Design of a minibinder against a Chloroflexota HAD family hydrolase

The site on this HAD family hydrolase from Chloroflexota posed a mixed chemical problem. Loops rich in aspartate lay beside prolines and a helix bearing methionine and tyrosine, so a binder had to accommodate negative charge and nonpolar surface within a short distance. All structures and changes in binding described here came from computation, and none was measured.

Target sequence: MENVENIIISYDIDGTVIAGDPPGIITMNMIKRSKELGYIIGSASDRTITDQTQIWERNNIEMDFIVLKHTLPELVNKLKPRQGFHIGDTNMDEYYAKQAGLTFIDIINGDFEAFWESILSKSF

Starting binder, 68 residues: QETRRQRRRREARRAASDFRLALIQSGAIIDPADMEIGIYEAPDGLGFNIELYQRNGRVFRATLRVRQ

The two are predicted to dock like this:
């Protein structure tokens, strides 16, 4: 299996993660698992940094980054990951993921199950 | 009840996202970091009012109508 320590997974919150409004399909256990596997994980949302932080603290998730969605390009330029993914549900997620050079994973219309299997197996 | 709310919230979020993206792509807004977004149920209950506020005081408004 490949080393994933320089690979980013960015999570939108609303419409994407179960704690969002509306709730999405990504559970807190899935997020914890991605961190356990060695990925660099964080959130990129239109929610304030304070709101995002409170969600992760309440669920005992230690995010490697918590950013506003439109700052994804700056985050990627700072971290210079080998590869990365942004998971979201709107065209703003796609827009900023593309601008940042991240692969956009569409939680509504995409093949999320296949993507998640690739994350768990480190085969992408 | 909650399912209806969740659906309306999702629809409103998507509409606001579309509106914001259209403004960015048209060049009407220069710095997306300066935008605040308000999503309000219309007073007649037939849709949502979407307001995008810039720091310079400009406001962009749109209305999404939904079938009852």
């Amino acid at each position: 299996m490949e080393n994933v320590e320089n690979i980013i997974i960015s999570y939108d919150i609303d419409g994407t993660v179960i704690a969002g409004d509306p709730p999405g399909i990504i559970t807190m256990n899935m997020i914890k698992r991605s961190k356990e596997l060695g990925y660099i994980i964080g959130s990129a949302s239109d929610r304030t940094i304070t709101d995002q932080t409170q969600i992760w603290e309440r669920n005992n998730i230690e995010m490697d980054f918590i950013v506003l969605k439109h700052t994804l390009p700056e985050l990627v330029n700072k971290l210079k990951p080998r590869q990365g993914f942004h998971i979201g549900d709107t065209n703003m997620d796609e827009y900023y993921a593309k601008q940042a050079g991240l692969t956009f994973i569409d939680i509504i219309n995409g093949d999320f199950e296949a993507f998640w299997e690739s994350i768990l197996s480190k085969s992408f | 009840q909650e399912t209806r709310r969740q659906r309306r919230r999702r629809e409103a979020r998507r509409a606001a996202s579309d509106f914001r993206l259209a403004l960015i792509q048209s060049g009407a807004i220069i710095d997306p970091a300066d935008m605040e977004i308000g999503i309000y149920e219309a007073p007649d209950g037939l849709g949502f009012n979407i307001e995008l506020y810039q720091r310079n005081g400009r406001v962009f408004r749109a209305t999404l109508r939904v079938r009852q």

The binder laid its first helix across the site. Its Arg9, Arg13 and Arg20 formed salt bridges with target aspartates, its Ser17 and Asp18 made hydrogen bonds around the target's Asn91, and its Leu21 and Ile24 rested on the target's Met92 and Tyr95. Each step mutated the working design, the best binder up to that point, and was judged against it. All mutations were in the binder.

With Ser17Ala and Met35Val, the modelled complex seemed more tightly bound. In the helix, Ser17 had hydrogen-bonded to the target's Thr90, Asn91 and Met92 backbone, whereas alanine kept only the packing against Thr90. Strand position 35 made no lasting contact either way, and the binder's Pro32 gained contact with the target's His70. The serine's hydrogen bonds were apparently dispensable, though neither mutation could be credited alone. Both entered the working design.

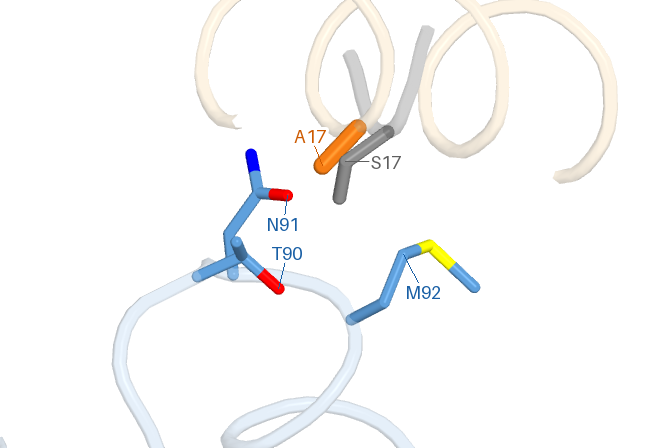
Ser17Ala beside the target's Thr90, Asn91 and Met92, with the old side chain gray, the new one orange and target residues blue. Dashes in these pictures mark polar contacts in a single prediction; some don't hold up in repeat predictions, and the text doesn't count them.

Carrying Asp18Glu and Leu21Ile, the binder was predicted to fall far short of the working design. No reliable placement emerged, and the pair was dropped. Asp18 had hydrogen-bonded to the target's Asn91, while Leu21 had lain against Asn91, Met92 and Tyr95. Both mutations preserved chemical class, so the extra reach of glutamate or the earlier branching of isoleucine may have spoiled the fit.

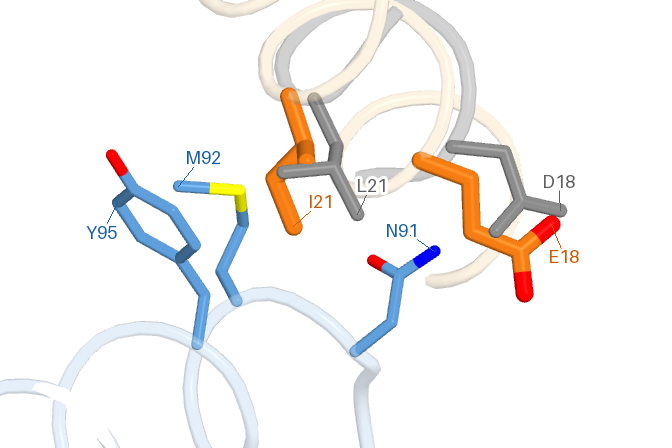
Asp18Glu and Leu21Ile laid onto the earlier pose, near the target's Asn91, Met92 and Tyr95.

For predicted binding, Ala17Glu with Asp18Tyr was very harmful. The variant had no dependable pose and was set aside. Glutamate put a negative charge where alanine had touched the target's Thr90, on a surface that was already acidic, and tyrosine replaced the short partner of the target's Asn91 with a bulky ring. Either could have been responsible.

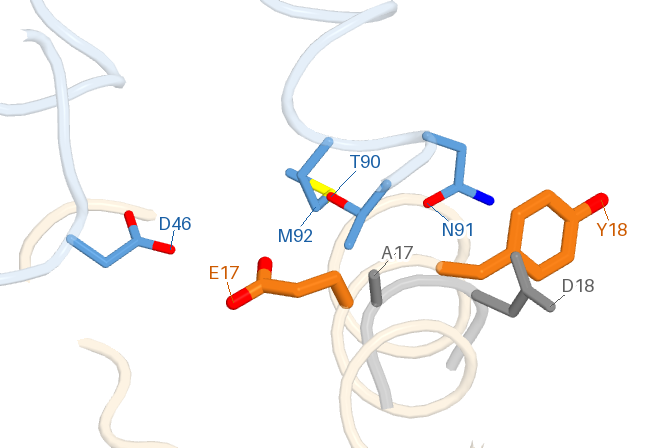
Ala17Glu and Asp18Tyr laid onto the earlier pose, with the target's Asp46, Thr90, Asn91 and Met92.

After Arg13Asn and Leu21Gln, the computed complex seemed far more loosely bound, and the pair was discarded. Arg13 had bridged the target's Asp12 and Asp89 and hydrogen-bonded to the Asp14 backbone, despite the like charge of Lys69 nearby. Asparagine had neither that reach nor that charge, and glutamine put an amide where leucine had covered the target's Met92 and Tyr95. The binder could no longer be placed with confidence, perhaps because both kinds of contact were weakened together.

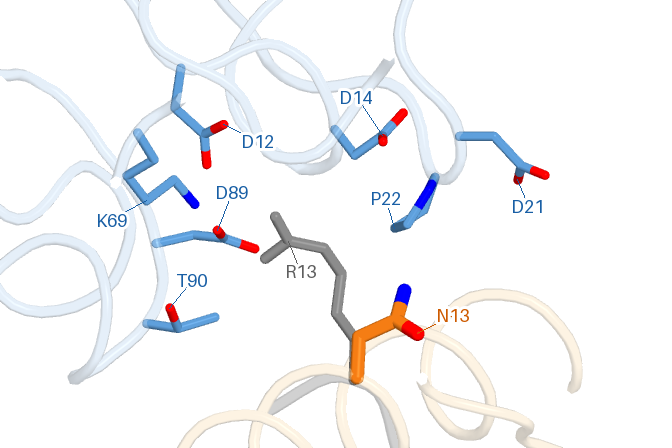
Arg13Asn laid onto the earlier pose, among target residues including Asp12, Asp14, Lys69 and Asp89.

The binder bearing Glu2Leu and Asp34Pro outperformed the working design in predicted binding. Near the N terminus, Glu2 had made no stable contact, while leucine reached the target's Pro23. Loop position 34 had no regular partner before or after, and the binder's Arg13 lost its salt bridge to the target's Asp12. The new nonpolar contact, or the removal of negative charge near an acidic site, may have outweighed that loss. Both mutations were carried forward.

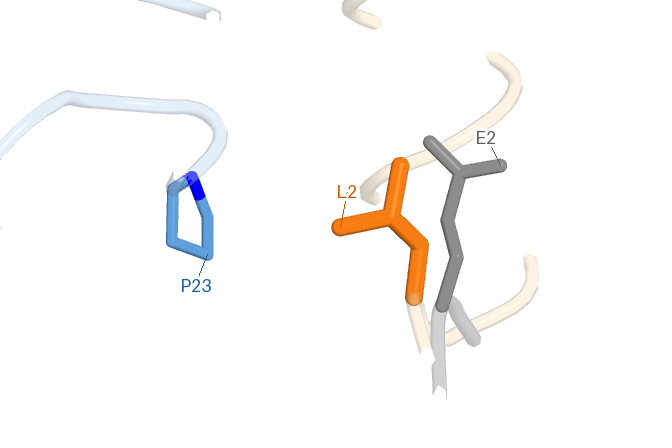
Glu2Leu beside the target's Pro23.

Ala17Leu with Ala33Met did great harm to predicted binding and was rejected. Ala17 had sat against the target's Thr90, and Ala33, in a loop, had only grazed the target's His70 and Tyr96. Crowding by a larger side chain was plausible, but without a trustworthy pose it could not be traced to either position.

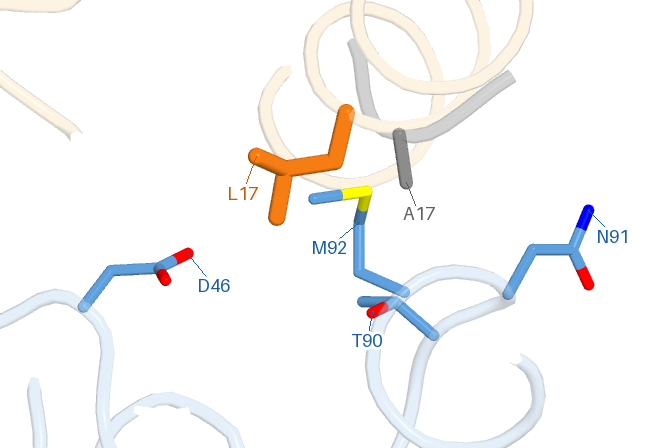
Ala17Leu with the target's Asp46, Thr90, Asn91 and Met92.

With Leu21Gln and Asp31Lys, the modelled association seemed much looser. The binder found no convincing position, and neither mutation was kept. Asp31 had lain at the fringe, brushing the target's His70, Tyr96 and Gln99, whereas Leu21 was central. This second setback with Gln21 suggested that an amide suited the target's Met92 and Tyr95 poorly, although the charge reversal could also have contributed.

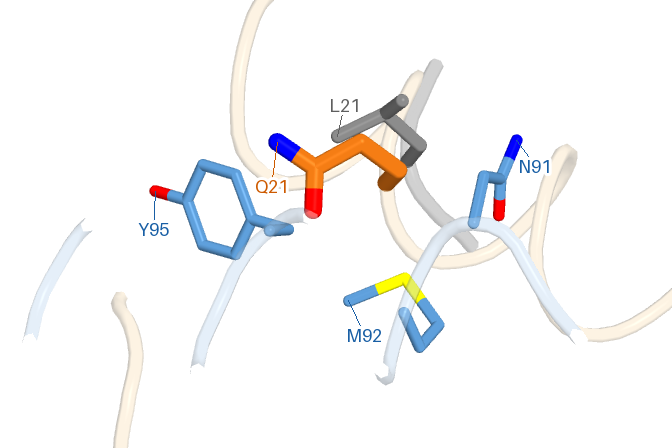
Leu21Gln laid onto the earlier pose, facing the target's Asn91, Met92 and Tyr95.

A binder with Leu21Phe and Ala33Ser roughly matched the working design in predicted binding and did not replace it. Phenylalanine still covered the target's Met92 and Tyr95 but left Asn91. Ser33 hydrogen-bonded to the target's His70, while the binder's Pro32 lost its contact there. Position 21 thus appeared to accept another large hydrophobic side chain.

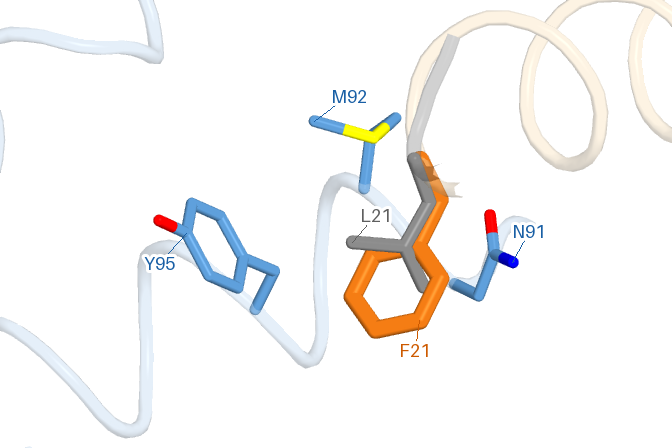
Leu21Phe against the target's Asn91, Met92 and Tyr95.

For computed binding, Arg10Phe, Leu21Ala and Ile37Glu together were severely harmful. They yielded no reliable pose and were abandoned. Arg10, in the helix, had by then been lying against the target's Ile108, and Ile37, in a strand, had just reached the target's Asp46. The set removed a positive charge, added a negative one near an aspartate and stripped most of the nonpolar side chain from position 21, so several causes were possible.

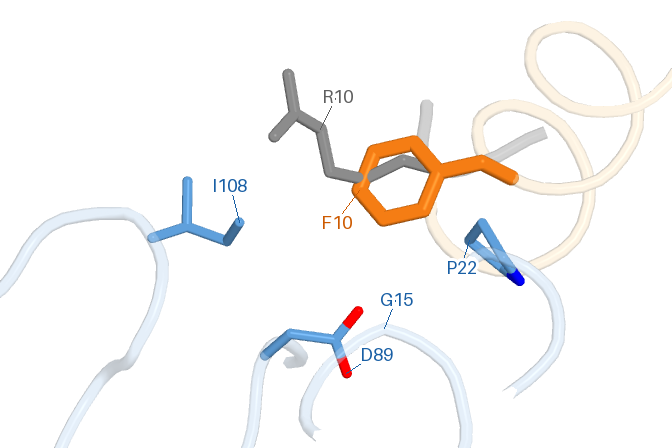
Arg10Phe with the target's Gly15, Pro22, Asp89 and Ile108.

With Glu11Ala, Ala17Ser and Arg55Ala, the predicted complex seemed about as tightly bound, and the working design stood. Serine regained a hydrogen bond to the target's Thr90. Helix position 11 stayed clear of the target, and loop position 55 lost only a glancing contact with the target's His70. Serine and alanine both looked acceptable at position 17, another reason not to credit the earlier gain to alanine alone.

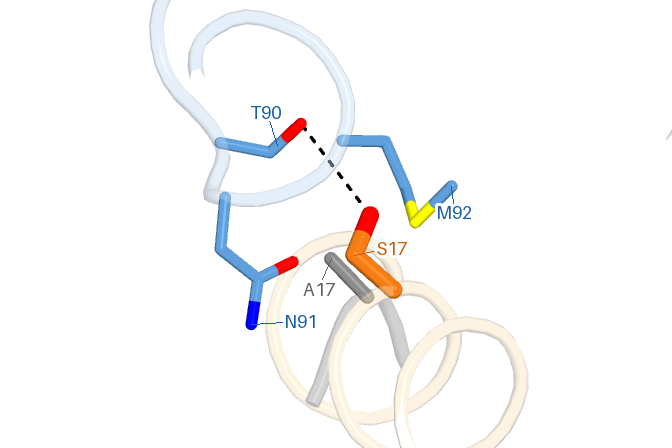
Ala17Ser near the target's Thr90, Asn91 and Met92.

Carrying Arg9Glu and Pro32His, the binder was predicted to bind about as well as the working design, which was retained. Position 9 traded a salt bridge with the target's Asp21 for a like-charge approach. His32 kept contact with the target's His70 and added packing and a hydrogen bond with Tyr96, while the binder's Pro34 reached the target's Asp46 and Leu68. Either the loop compensated or that salt bridge mattered little.

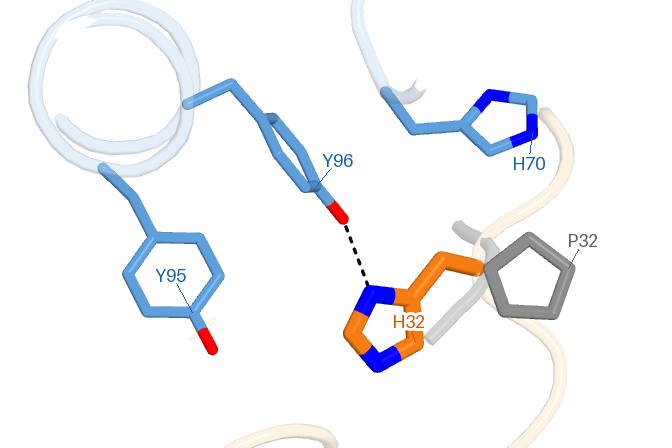
Pro32His with the target's His70, Tyr95 and Tyr96.

The combination of Arg14Tyr, Ile24Tyr and Ala33Asn harmed predicted binding and was not adopted. In the helix, Arg14 had hydrogen-bonded to the backbone of the target's Asp89; tyrosine also bonded to that residue and leaned on it and Thr90. Tyr24 touched the target's Tyr95 as isoleucine had. Asn33 bonded to the target's His70, which lost contact with the binder's Pro32. These contacts did not clearly explain the decline.

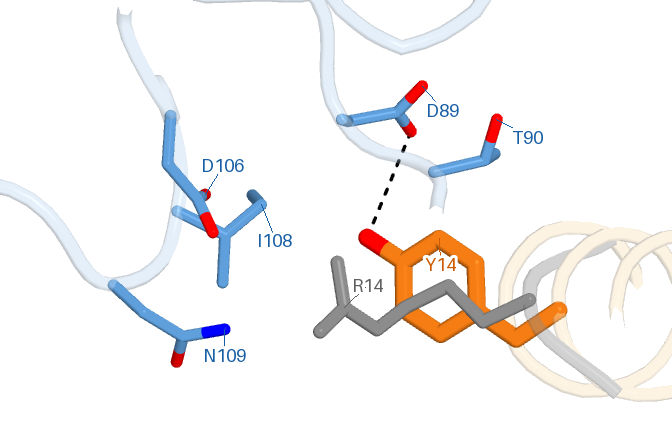
Arg14Tyr with the target's Asp89, Thr90, Asp106, Ile108 and Asn109.

With Gln6Phe, Arg10Leu and Ala17Ile, the modelled complex seemed far looser, and the set was dropped. The old helix residues had touched the target's Pro22 and Pro23, Ile108, and Thr90, respectively. Making all three more hydrophobic left no credible pose. Lost charge, or a branched side chain pressed against Thr90, may have been the cause.

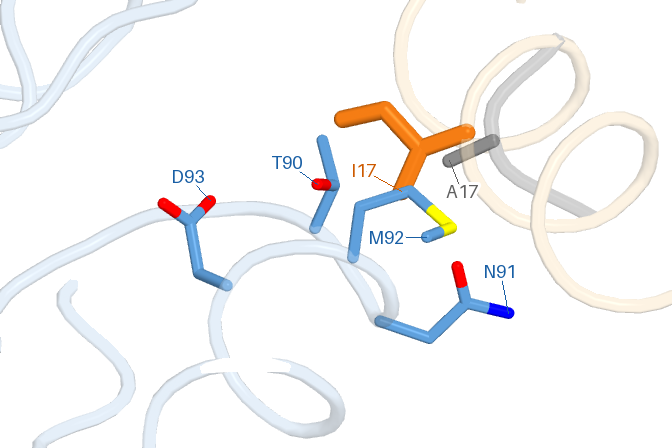
Ala17Ile laid onto the earlier pose, beside the target's Thr90, Asn91, Met92 and Asp93.

The binder with Leu2Ile and Ala17Gln came out about level in predicted binding, leaving the working design unchanged. Ile2 lost contact with the target's Pro23, and Gln17 lay against Met92 instead of Thr90. The binder's Ile24 left the target's Tyr95, while its Arg10 bonded to the Pro23 backbone and its Pro34 met Asp46 and Leu68. Position 17 could therefore hold a longer side chain, perhaps because glutamine was flexible and uncharged.

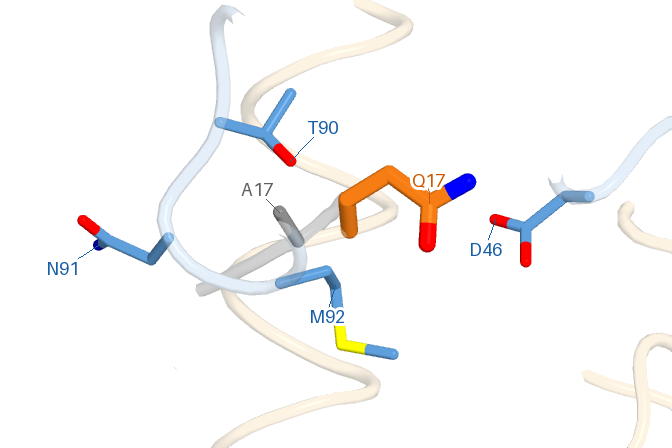
Ala17Gln with the target's Asp46, Thr90, Asn91 and Met92.

For predicted binding, Arg14Gln, Ala33Leu and Phe48Tyr together were highly beneficial, and all entered the working design. Gln14 preserved the hydrogen bond to the backbone of the target's Asp89, which evidently needed no charge. Leu33 settled against the target's Asp46, and strand position 48 remained outside the interface. The binder's Arg13 recovered its salt bridge with the target's Asp12 and packed against Asp89 and Thr90. Better seating of this arginine and the loop may have explained the gain, but no mutation was tested alone.

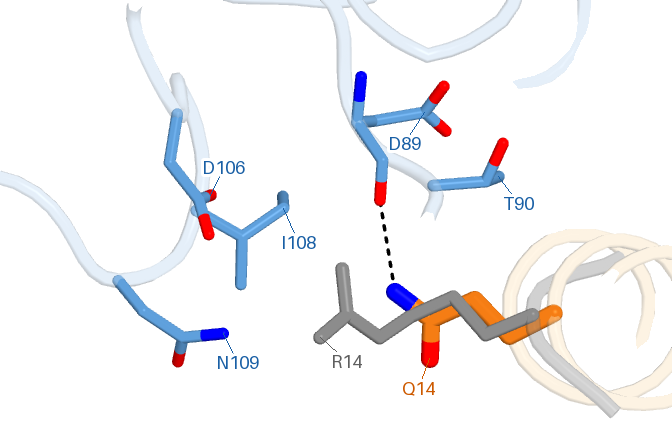
Arg14Gln with the target's Asp89, Thr90, Asp106, Ile108 and Asn109.

With Pro32Lys and Glu41Pro, the computed complex seemed more loosely bound, and both were rejected. Lys32 exchanged proline's contact with the target's His70 for a hydrogen bond to Gln99, while strand position 41 had no partner. The binder's Leu21 and Ile24 gained contact with the target's Met92, and its Asp31 bonded to Tyr95. However, its Leu33 left the target's Asp46, and its Arg13 stopped packing against Asp89 and Thr90. Contacts gained in the previous step were thus undone, possibly through a shifted loop or a strand disturbed by proline.

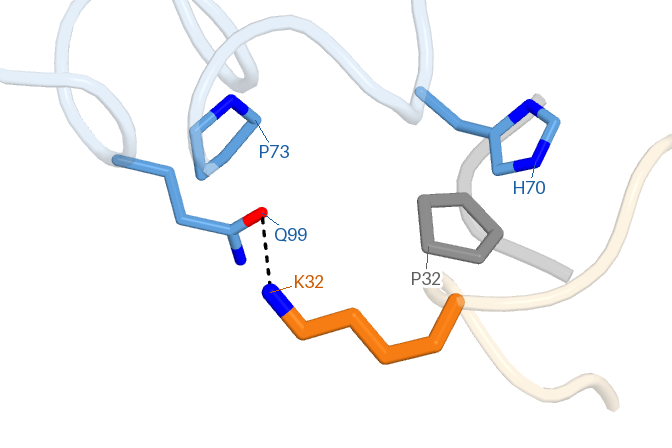
Pro32Lys, with the old binder laid onto the new pose, near the target's His70, Pro73 and Gln99.

The best design overall carried Glu2Leu, Arg14Gln, Ser17Ala, Ala33Leu, Asp34Pro, Met35Val and Phe48Tyr. Its interface was modelled with confidence, and it was predicted to bind far better than the starting binder.

Final sequence: QLTRRQRRRREARQAAADFRLALIQSGAIIDPLPVEIGIYEAPDGLGYNIELYQRNGRVFRATLRVRQ

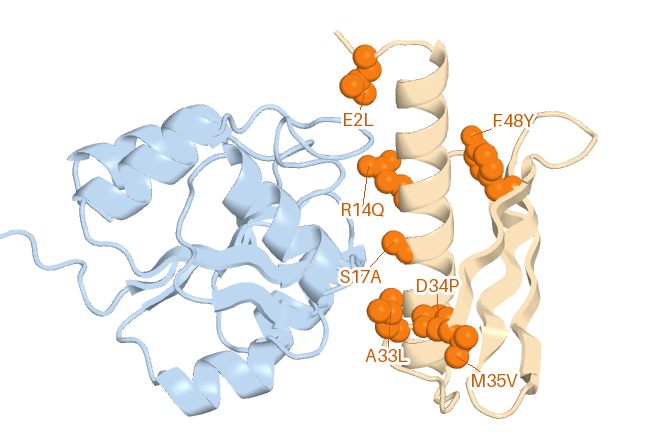
The whole final complex, with the target pale blue, the binder pale orange and side chains that differ from the start as orange spheres.

The predictions favored a helix that met the target's acidic loops with arginine, at binder position 13 for Asp12 and Asp89 and at position 20 for Asp46, although the latter was never varied. The salt bridge from position 9 looked more negotiable. Neutral glutamine sufficed at 14 to bond with the target's Asp89 backbone, and aspartate was best left at 18 opposite the target's Asn91. Position 17 accepted alanine, serine or glutamine, while 21 suited leucine or phenylalanine over the target's Met92 and Tyr95, with Ile24 alongside. At the edges, the favored design set Leu2 on the target's Pro23, Pro32 on His70 and Leu33 on Asp46.

The predictions argued against glutamate, leucine or isoleucine at 17, against glutamine, alanine or isoleucine at 21, and against hydrophobic replacements for Arg10, although each was tested only alongside other mutations. New hydrogen bonds to the target's His70, Tyr96 or Gln99 brought no net predicted gain in the variants that made them.